User: A helix lying beside a strand and its flanking loops presents amides, charges and exposed hydrophobic side chains all together. How does a binder cover the greasy parts while satisfying the polar ones? The target is a DUF7710 domain-containing protein from Bacteroidota, and the binder is a nanobody.

Target: MTEVWVFHGAGGRFTSGVFSTQAQAEVFINRYRLTGILTKYPVDSSAYDWAIQEKLFTPTKPAHYEAGFIQRFTTASQEHYHYDPDDLG

Starting nanobody: QVQLVESGGGLVQAGGSLRLSCAASGFTLSNYVVTWYRQAPGKEREWVAAIEVDTGLAHYADSVKGRFTISRDNAKNTVYLQMNSLKPEDTAVYYCNVYVLDPGYRIRSYWGQGTQVTVSA

The two are predicted to dock like this:
């Protein structure tokens, strides 16, 4: 597999689930009516390296090559979805 | 627009069978997860089973595993819940649910109106 889906629940300190497909993640989210963000990540690649490879980020400053920047790198360009449960009316 | 309609509920004696249907209109189920819930009076809504419509992969709560089978018919845009060996404890209103992508990267949950299943002792 080249990608995974990572669920971070609202109010959670850490990721609470990693899934091979969005459908698998949605089974979990729907089963417990969870609130949170489901994000697609490449396997064996950092968000930083992935974003550069996909032309979604171009380093232009010395700071962009520093460990502090790289280790905290995230991008809204990763495919992601917000889950908010609806109740029966 | 998105609509789900459940049908197939009724009164049945313990040990009997029913098949519930969840028919979708306004969208095609093929890329979605369809989930069955049930709710008995005075109780919290309970997750029962789910199907990944694209693959047909099914998931079951322990309380119904081996007795219920969820399936789909993509030509009819419908998901089924075959309920066998029914027990009085299965008495509830059964709802189907789907998550659908709304604008702004938001996934919204849509429900049918429910179908009553009553299992007599």
């Amino acid at each position: 597999m080249t990608e995974v889906w990572v669920f971070h629940g609202a109010g959670g300190r850490f990721t609470s689930g990693v899934f091979s497909t969005q459908a698998q993640a949605e089974v979990f989210i729907n089963r417990y009516r969870l609130t949170g963000i489901l994000t697609k990540y490449p396997v064996d690649s950092s968000a930083y390296d992935w974003a550069i490879q996909e032309k979604l980020f171009t380093p232009t400053k010395p700071a962009h090559y520093e460990a502090g920047f790289i280790q905290r790198f995230t991008t809204a360009s990763q495919e992601h979805y917000h889950y908010d449960p609806d109740d029966l009316g | 627009q998105v609509q789900l309609v459940e049908s197939g509920g009724g009164l049945v004696q313990a040990g009997g069978s029913l098949r519930l249907s969840c028919a979708a209109s306004g969208f095609t189920l093929s890329n979605y997860v369809v989930t069955w819930y049930r709710q008995a009076p005075g109780k919290e809504r309970e997750w029962v089973a789910a199907i990944e419509v694209d693959t047909g992969l099914a998931h079951y709560a322990d309380s119904v595993k081996g007795r219920f089978t969820i399936s789909r018919d993509n030509a009819k845009n419908t998901v089924y819940l075959q309920m066998n060996s029914l027990k009085p404890e299965d008495t509830a209103v059964y709802y189907c649910n789907v998550y659908v992508l709304d604008p702004g990267y938001r996934i919204r949950s849509y429900w049918g109106q429910g179908t009553q299943v009553t299992v007599s002792a």

Expert: Every structure and outcome here is predicted by computation, and none is measured. Numbering is sequential along each chain and follows no antibody scheme.

Initially, the binder's CDR1, CDR2 and nearby framework face the target helix around Ala23, Val27 and Asn30, while CDR3 runs along the target strand at Tyr81, His82 and Tyr83. Each step is compared with the reference, the best design so far.

User: What does Thr35→Glu do in CDR1?

Expert: It is disfavored by the calculation. The binder's Thr35 rests against target Asn30 and hydrogen-bonds to it. Glutamate yields no reliable placement of the nanobody, so it is only an inference that a longer, charged side chain fits poorly here.

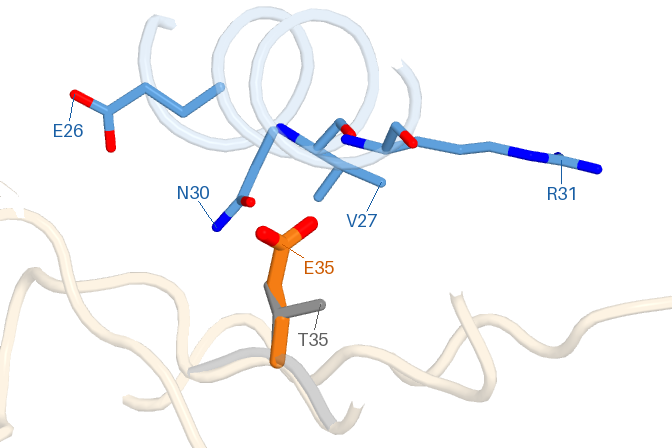
Thr35→Glu laid onto the reference pose, with the old side chain gray, the new one orange, and target Glu26, Val27, Asn30 and Arg31 blue. Only one of the repeated predictions is pictured each time, with dashes for its possible hydrogen bonds; the text follows the consensus of the predictions, so the two can differ.

User: And the neutral counterpart, Thr35→Gln?

Expert: That comes out far behind in the prediction. Again there is no trustworthy pose to show what replaces the bond to target Asn30. Since glutamine is uncharged, length is a likelier shared problem than charge.

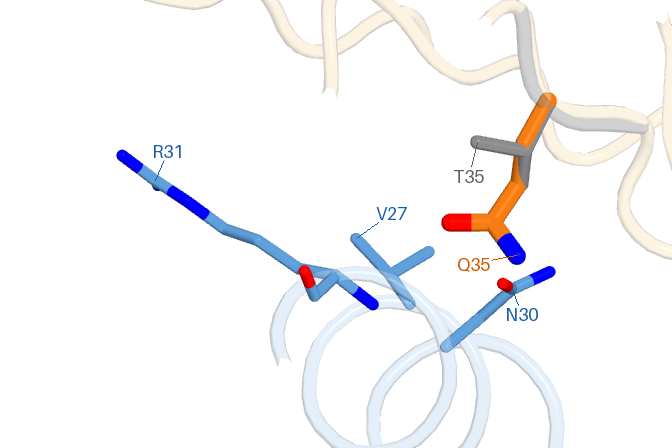
Thr35→Gln laid onto the reference pose, with target Val27, Asn30 and Arg31.

User: What about Glu52→Phe in CDR2?

Expert: The predicted effect is strongly negative. The binder's Glu52 touches target Ala23 and Gln24 and hydrogen-bonds to the latter. A phenyl ring adds bulk and cannot make that bond, but the variant's pose is too uncertain to establish a cause.

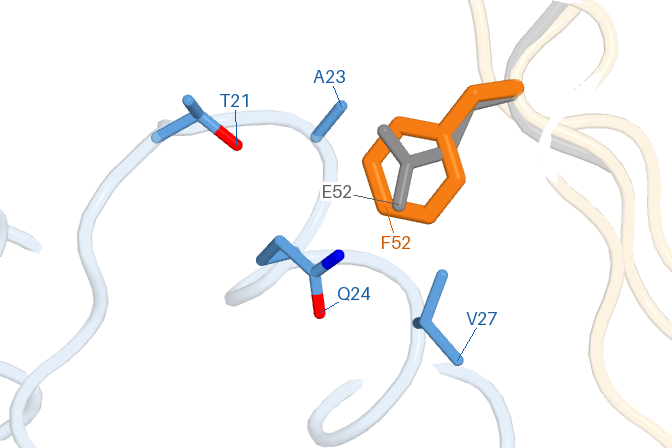
Glu52→Phe laid onto the reference pose, with target Thr21, Ala23, Gln24 and Val27.

User: How does Asn97→Phe in CDR3 fare?

Expert: It is favored by the calculation and becomes the reference. The binder's Asn97 hydrogen-bonds to target Asn30, whereas phenylalanine lies against target Leu88. Elsewhere, binder Tyr105 gains contact with target Glu79 and loses its backbone bond to His82. Target Asn30 also loses its packing with binder Thr35 and its side-chain bond to binder Tyr37. The new hydrophobic contact may outweigh these losses.

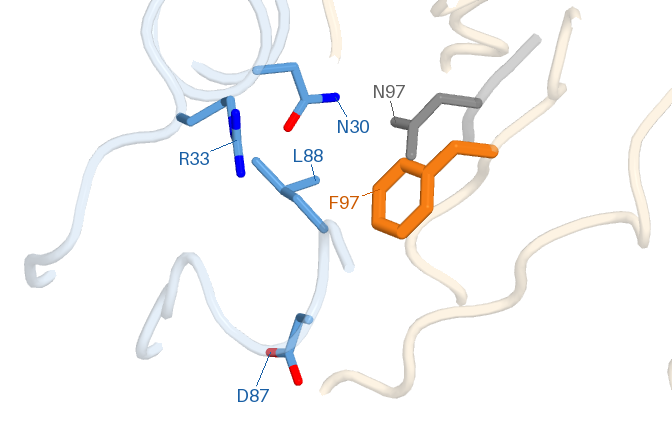
Asn97→Phe, with target Asn30, Arg33, Asp87 and Leu88.

User: What happens with Tyr99→Arg + Ser109→Gly, both in CDR3?

Expert: The pair is predicted to be advantageous, and both edits carry forward. The binder's Tyr99 contacts target Glu26, Asn30, Tyr83 and Leu88. Arginine keeps Glu26 and Tyr83 while hydrogen-bonding to Asn30 and the Asp84 backbone, plausibly because it combines a long aliphatic stem with a tip rich in donors. The binder's Ser109 touches target Asp87 and bonds to its backbone, whereas glycine only grazes Leu88. Neither edit can be credited alone.

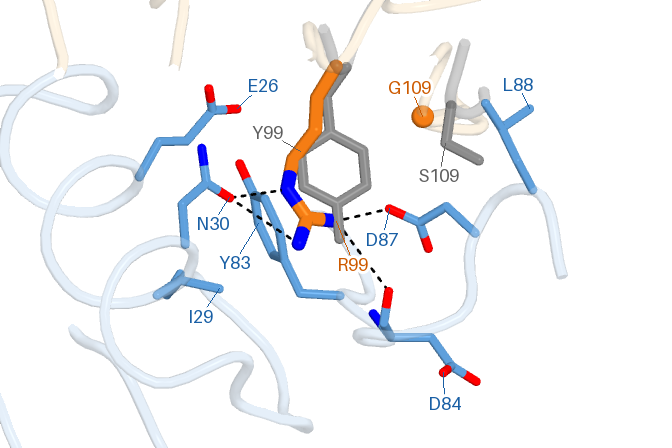
Tyr99→Arg + Ser109→Gly, with target Glu26, Ile29, Asn30, Tyr83, Asp84, Asp87 and Leu88.

User: And Phe97→Asn + Tyr105→Val, in the same loop?

Expert: This variant is expected to be a much weaker binder. In the reference, binder Phe97 only brushes target Asn30, and binder Tyr105 only brushes target Tyr81. The variant has no dependable pose. Such light contacts don't explain so large a drop, and either edit or both could be responsible.

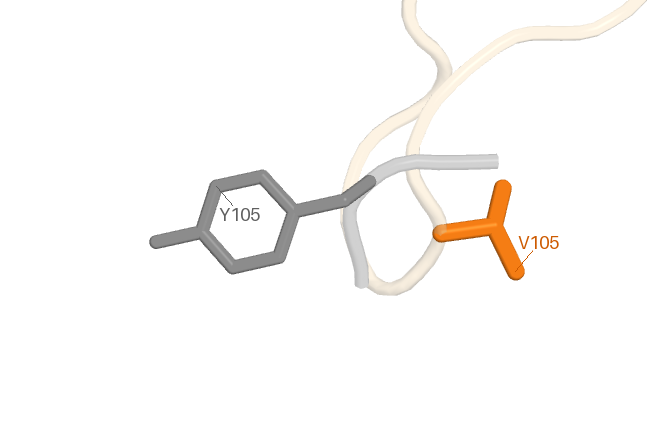
Tyr105→Val laid onto the reference pose, with no target residue close enough to draw.

User: What does Glu52→Gln do?

Expert: It is predicted to be tolerated, with essentially no change, so the reference keeps glutamate. Both side chains touch target Ala23 and hydrogen-bond to Gln24. The negative charge appears dispensable when shape and polarity are preserved.

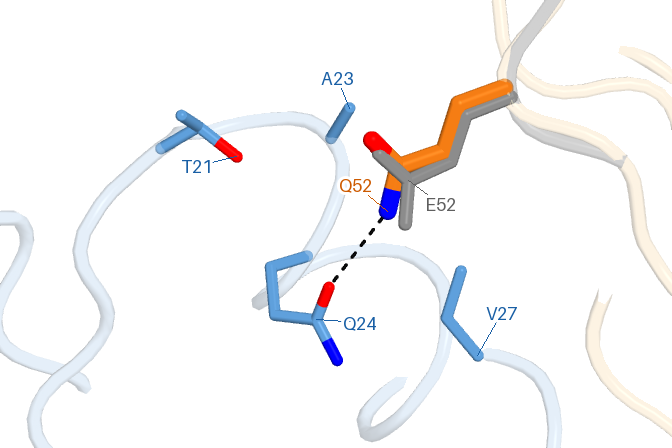
Glu52→Gln, with target Thr21, Ala23, Gln24 and Val27.

User: How about Leu101→Arg in CDR3?

Expert: It comes out ahead in the prediction and is the new reference. Leucine contacts target Tyr81, and arginine keeps that contact while reaching Gln22. Binder Val33 also picks up target Val27, and binder Tyr105 gains contact with target Gln78 and a hydrogen bond to the Ser77 backbone. A long side chain with a polar end may suit an aromatic ring bordered by an amide, although the gains elsewhere could matter as much.

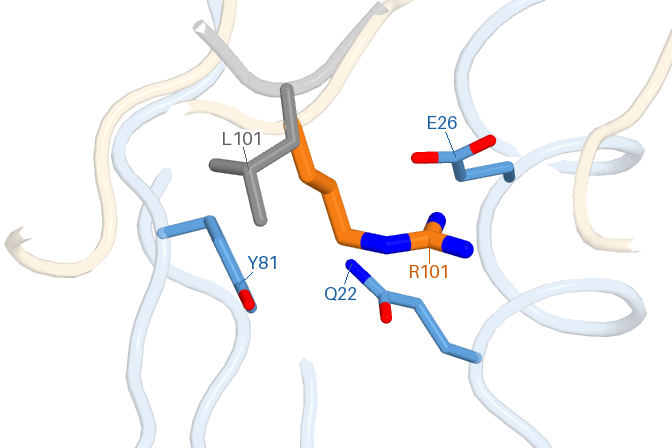
Leu101→Arg, with target Gln22, Glu26 and Tyr81.

User: What does the step Thr35→Tyr give?

Expert: The predicted effect is negative. Threonine's hydrogen bond to target Asn30 gives way to a ring that lies against Glu26 and Asn30, with bonds to both the side chain and backbone of Glu26. However, binder Tyr37 loses its bond to the target's Asn30 backbone. Despite its new contacts, the larger residue may disturb how the framework sits on the helix.

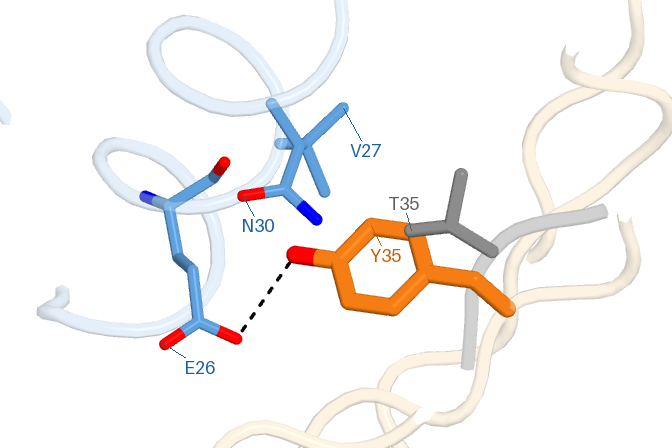
Thr35→Tyr, with target Glu26, Val27 and Asn30.

User: And Tyr105→Gly?

Expert: That edit is predicted to be damaging. The binder's Tyr105 now spreads across target Gln78, Glu79, His80 and Tyr81 and bonds to the Ser77 backbone. Glycine retains only a faint touch on Tyr81. The lost surface is the likely cost, perhaps along with added loop flexibility.

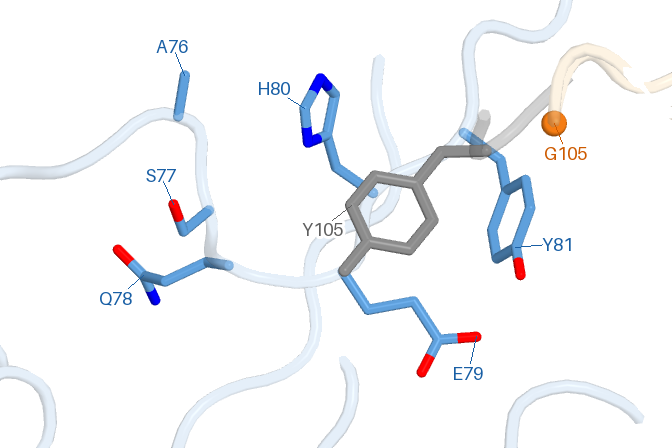
Tyr105→Gly, with target Ala76, Ser77, Gln78, Glu79, His80 and Tyr81.

User: What about Thr35→Gly + Phe97→Met?

Expert: Together they come out behind in the prediction. Glycine gives up the bond to target Asn30 and makes no lasting contact. Binder Phe97, which in this reference lies against target Asp86, becomes a methionine touching Asn30 and Leu88, and binder Arg99 also reaches Leu88. The missing hydrogen bond or the missing ring could be to blame, and this step cannot separate them.

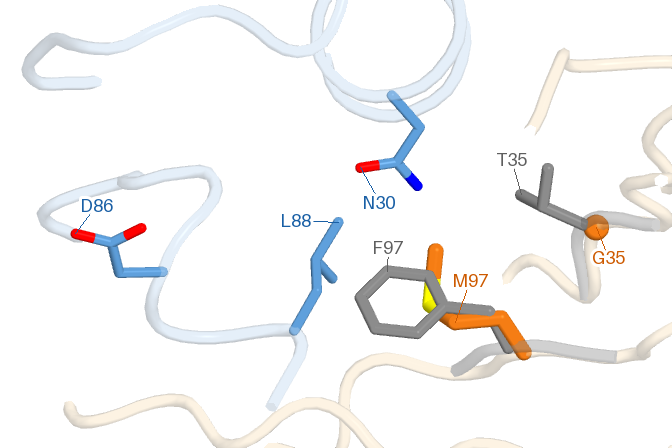
Thr35→Gly + Phe97→Met, with target Asn30, Asp86 and Leu88.

User: How does Ile107→Phe in CDR3 do?

Expert: The calculation disfavors it. Both residues contact target Tyr81 and Tyr83, so the differences lie elsewhere. Binder Tyr105 gains a backbone bond with target His82 but loses Ser77, Gln78 and Glu79, while binder Val33 gains target Glu26. The bulkier ring may shift CDR3 at the expense of its hold on the target loop.

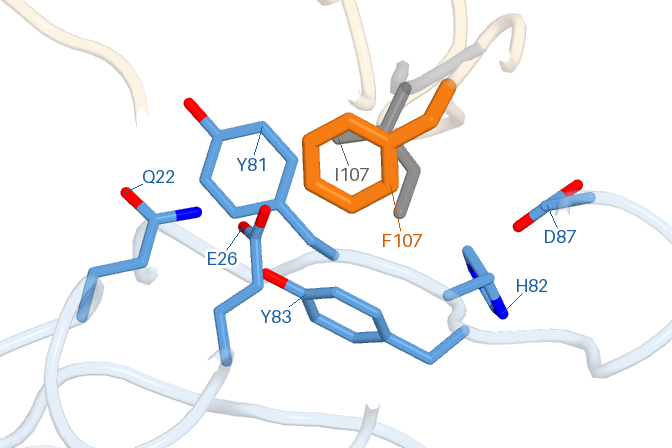
Ile107→Phe, with target Gln22, Glu26, Tyr81, His82, Tyr83 and Asp87.

User: What is the effect of Leu57→Arg in CDR2?

Expert: It comes out about level in the prediction, and the reference stands. Either side chain merely skims target Gln24, which suggests a peripheral position.

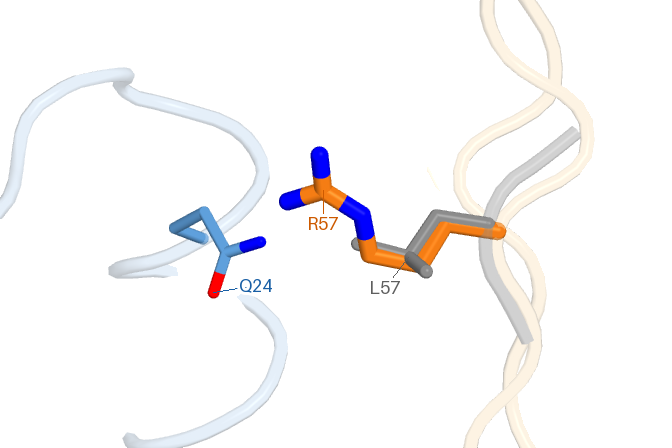
Leu57→Arg, with target Gln24.

User: And Ile107→Thr?

Expert: The result is expected to be a weaker binder. Threonine keeps isoleucine's contacts with target Tyr81 and Tyr83 and adds hydrogen bonds to Asp87 and the His82 backbone. Binder Arg101 gains a salt bridge with target Glu26, while binder Tyr105 loses target Gln78. Polar groups must shed water to pair up, so the new bonds may not repay the loss of hydrophobic bulk against the target tyrosines.

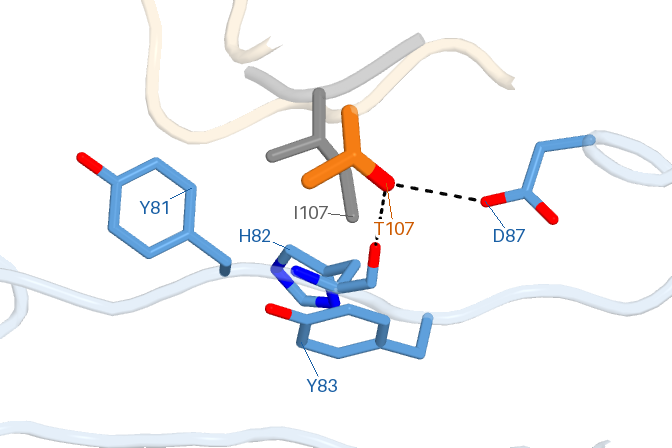
Ile107→Thr, with target Tyr81, His82, Tyr83 and Asp87.

User: What happens with Glu52→Trp?

Expert: It is disfavored by the calculation. In the current reference, binder Glu52 simply touches target Ala23, and tryptophan touches Thr21 as well. The contacts don't explain the decline, but alongside the phenylalanine and glutamine results it suggests a preference for a flexible polar side chain over an aromatic one.

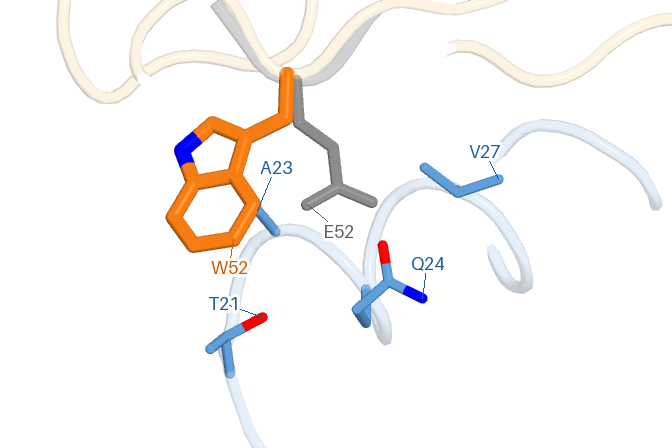
Glu52→Trp, with target Thr21, Ala23, Gln24 and Val27.

User: How about Tyr105→Phe + Gly109→Pro?

Expert: The predicted effect is about neutral, so neither edit is adopted. Phenylalanine still covers target Gln78 through Tyr81, without tyrosine's bond to Ser77. Proline, which has no backbone NH, trades glycine's backbone bond to target Asp86 for contact with Asp87. The ring at binder position 105 seems to matter more than its hydroxyl, though the two edits could be offsetting each other.

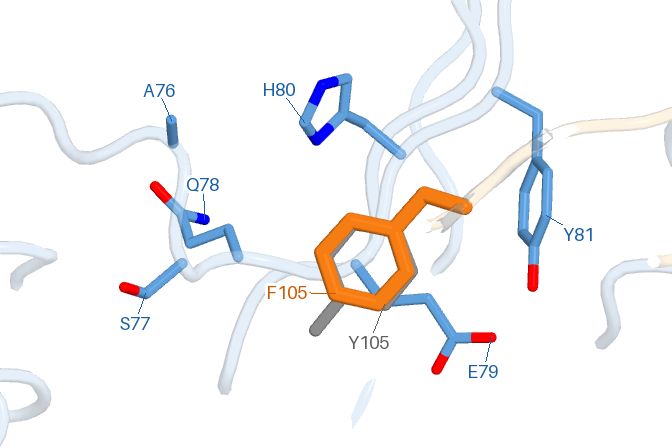
Tyr105→Phe, with target Ala76, Ser77, Gln78, Glu79, His80 and Tyr81.

User: What does Tyr105→Leu do?

Expert: Leucine comes out behind in the prediction. It keeps target Glu79 and Tyr81 but loses Gln78, His80 and the bond to Ser77, while binder Arg101 gains a hydrogen bond to target Gln22. Hydrophobicity alone seems insufficient, probably because a branched side chain cannot span this stretch as a flat ring does.

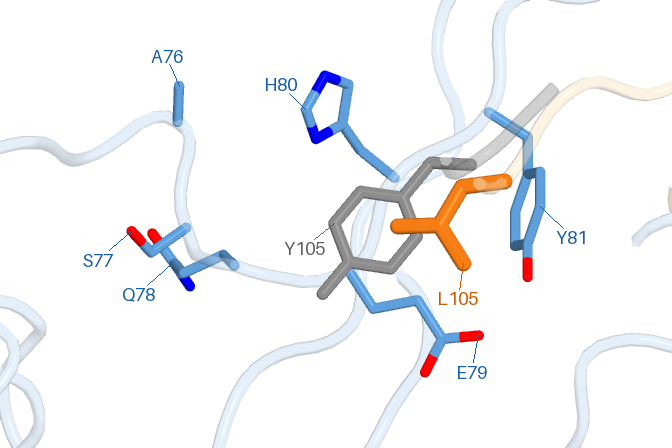
Tyr105→Leu, with target Ala76, Ser77, Gln78, Glu79, His80 and Tyr81.

User: Which design is best overall?

Expert: The one carrying Asn97→Phe + Tyr99→Arg + Leu101→Arg + Ser109→Gly. It is expected to be a much stronger binder than the start, and its interface is predicted with confidence.

Final nanobody: QVQLVESGGGLVQAGGSLRLSCAASGFTLSNYVVTWYRQAPGKEREWVAAIEVDTGLAHYADSVKGRFTISRDNAKNTVYLQMNSLKPEDTAVYYCFVRVRDPGYRIRGYWGQGTQVTVSA

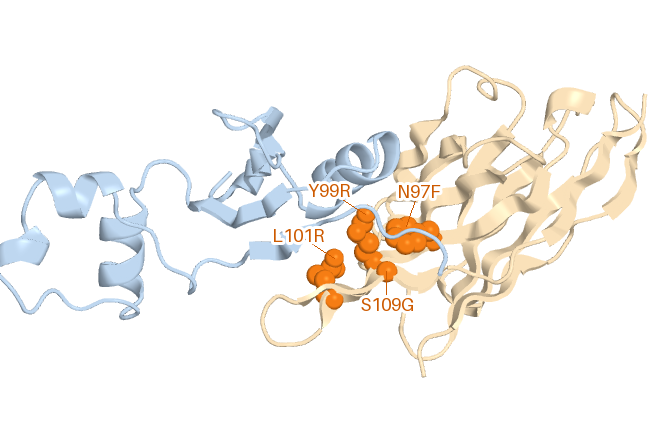
The whole final complex, with the target pale blue, the binder pale orange and side chains that differ from the start as orange spheres.

User: So what does this target want from a binder?

Expert: Along the target's strand and loops, the predictions favor a CDR3 with an aromatic ring at 105 spanning target Gln78 through Tyr81, a medium-sized hydrophobe such as isoleucine at 107 against Tyr81 and Tyr83, and arginine at 101 bridging Gln22 and Tyr81. They prefer phenylalanine to asparagine at binder position 97, near the target's C-terminal tail, although its partner varies between models. Binder Arg99, bonding to target Asn30 and Asp84, and binder Gly109 are supported only as a pair.

On the helix, they favor a small polar threonine at binder position 35, which joins binder Tyr37 in bonding to target Asn30, and glutamate or glutamine at binder position 52, beside target Ala23.

They disfavor longer side chains at 35, aromatics at 52, loss of the ring at 105, and either a bulky ring or a small polar residue at 107, even when such edits add hydrogen bonds.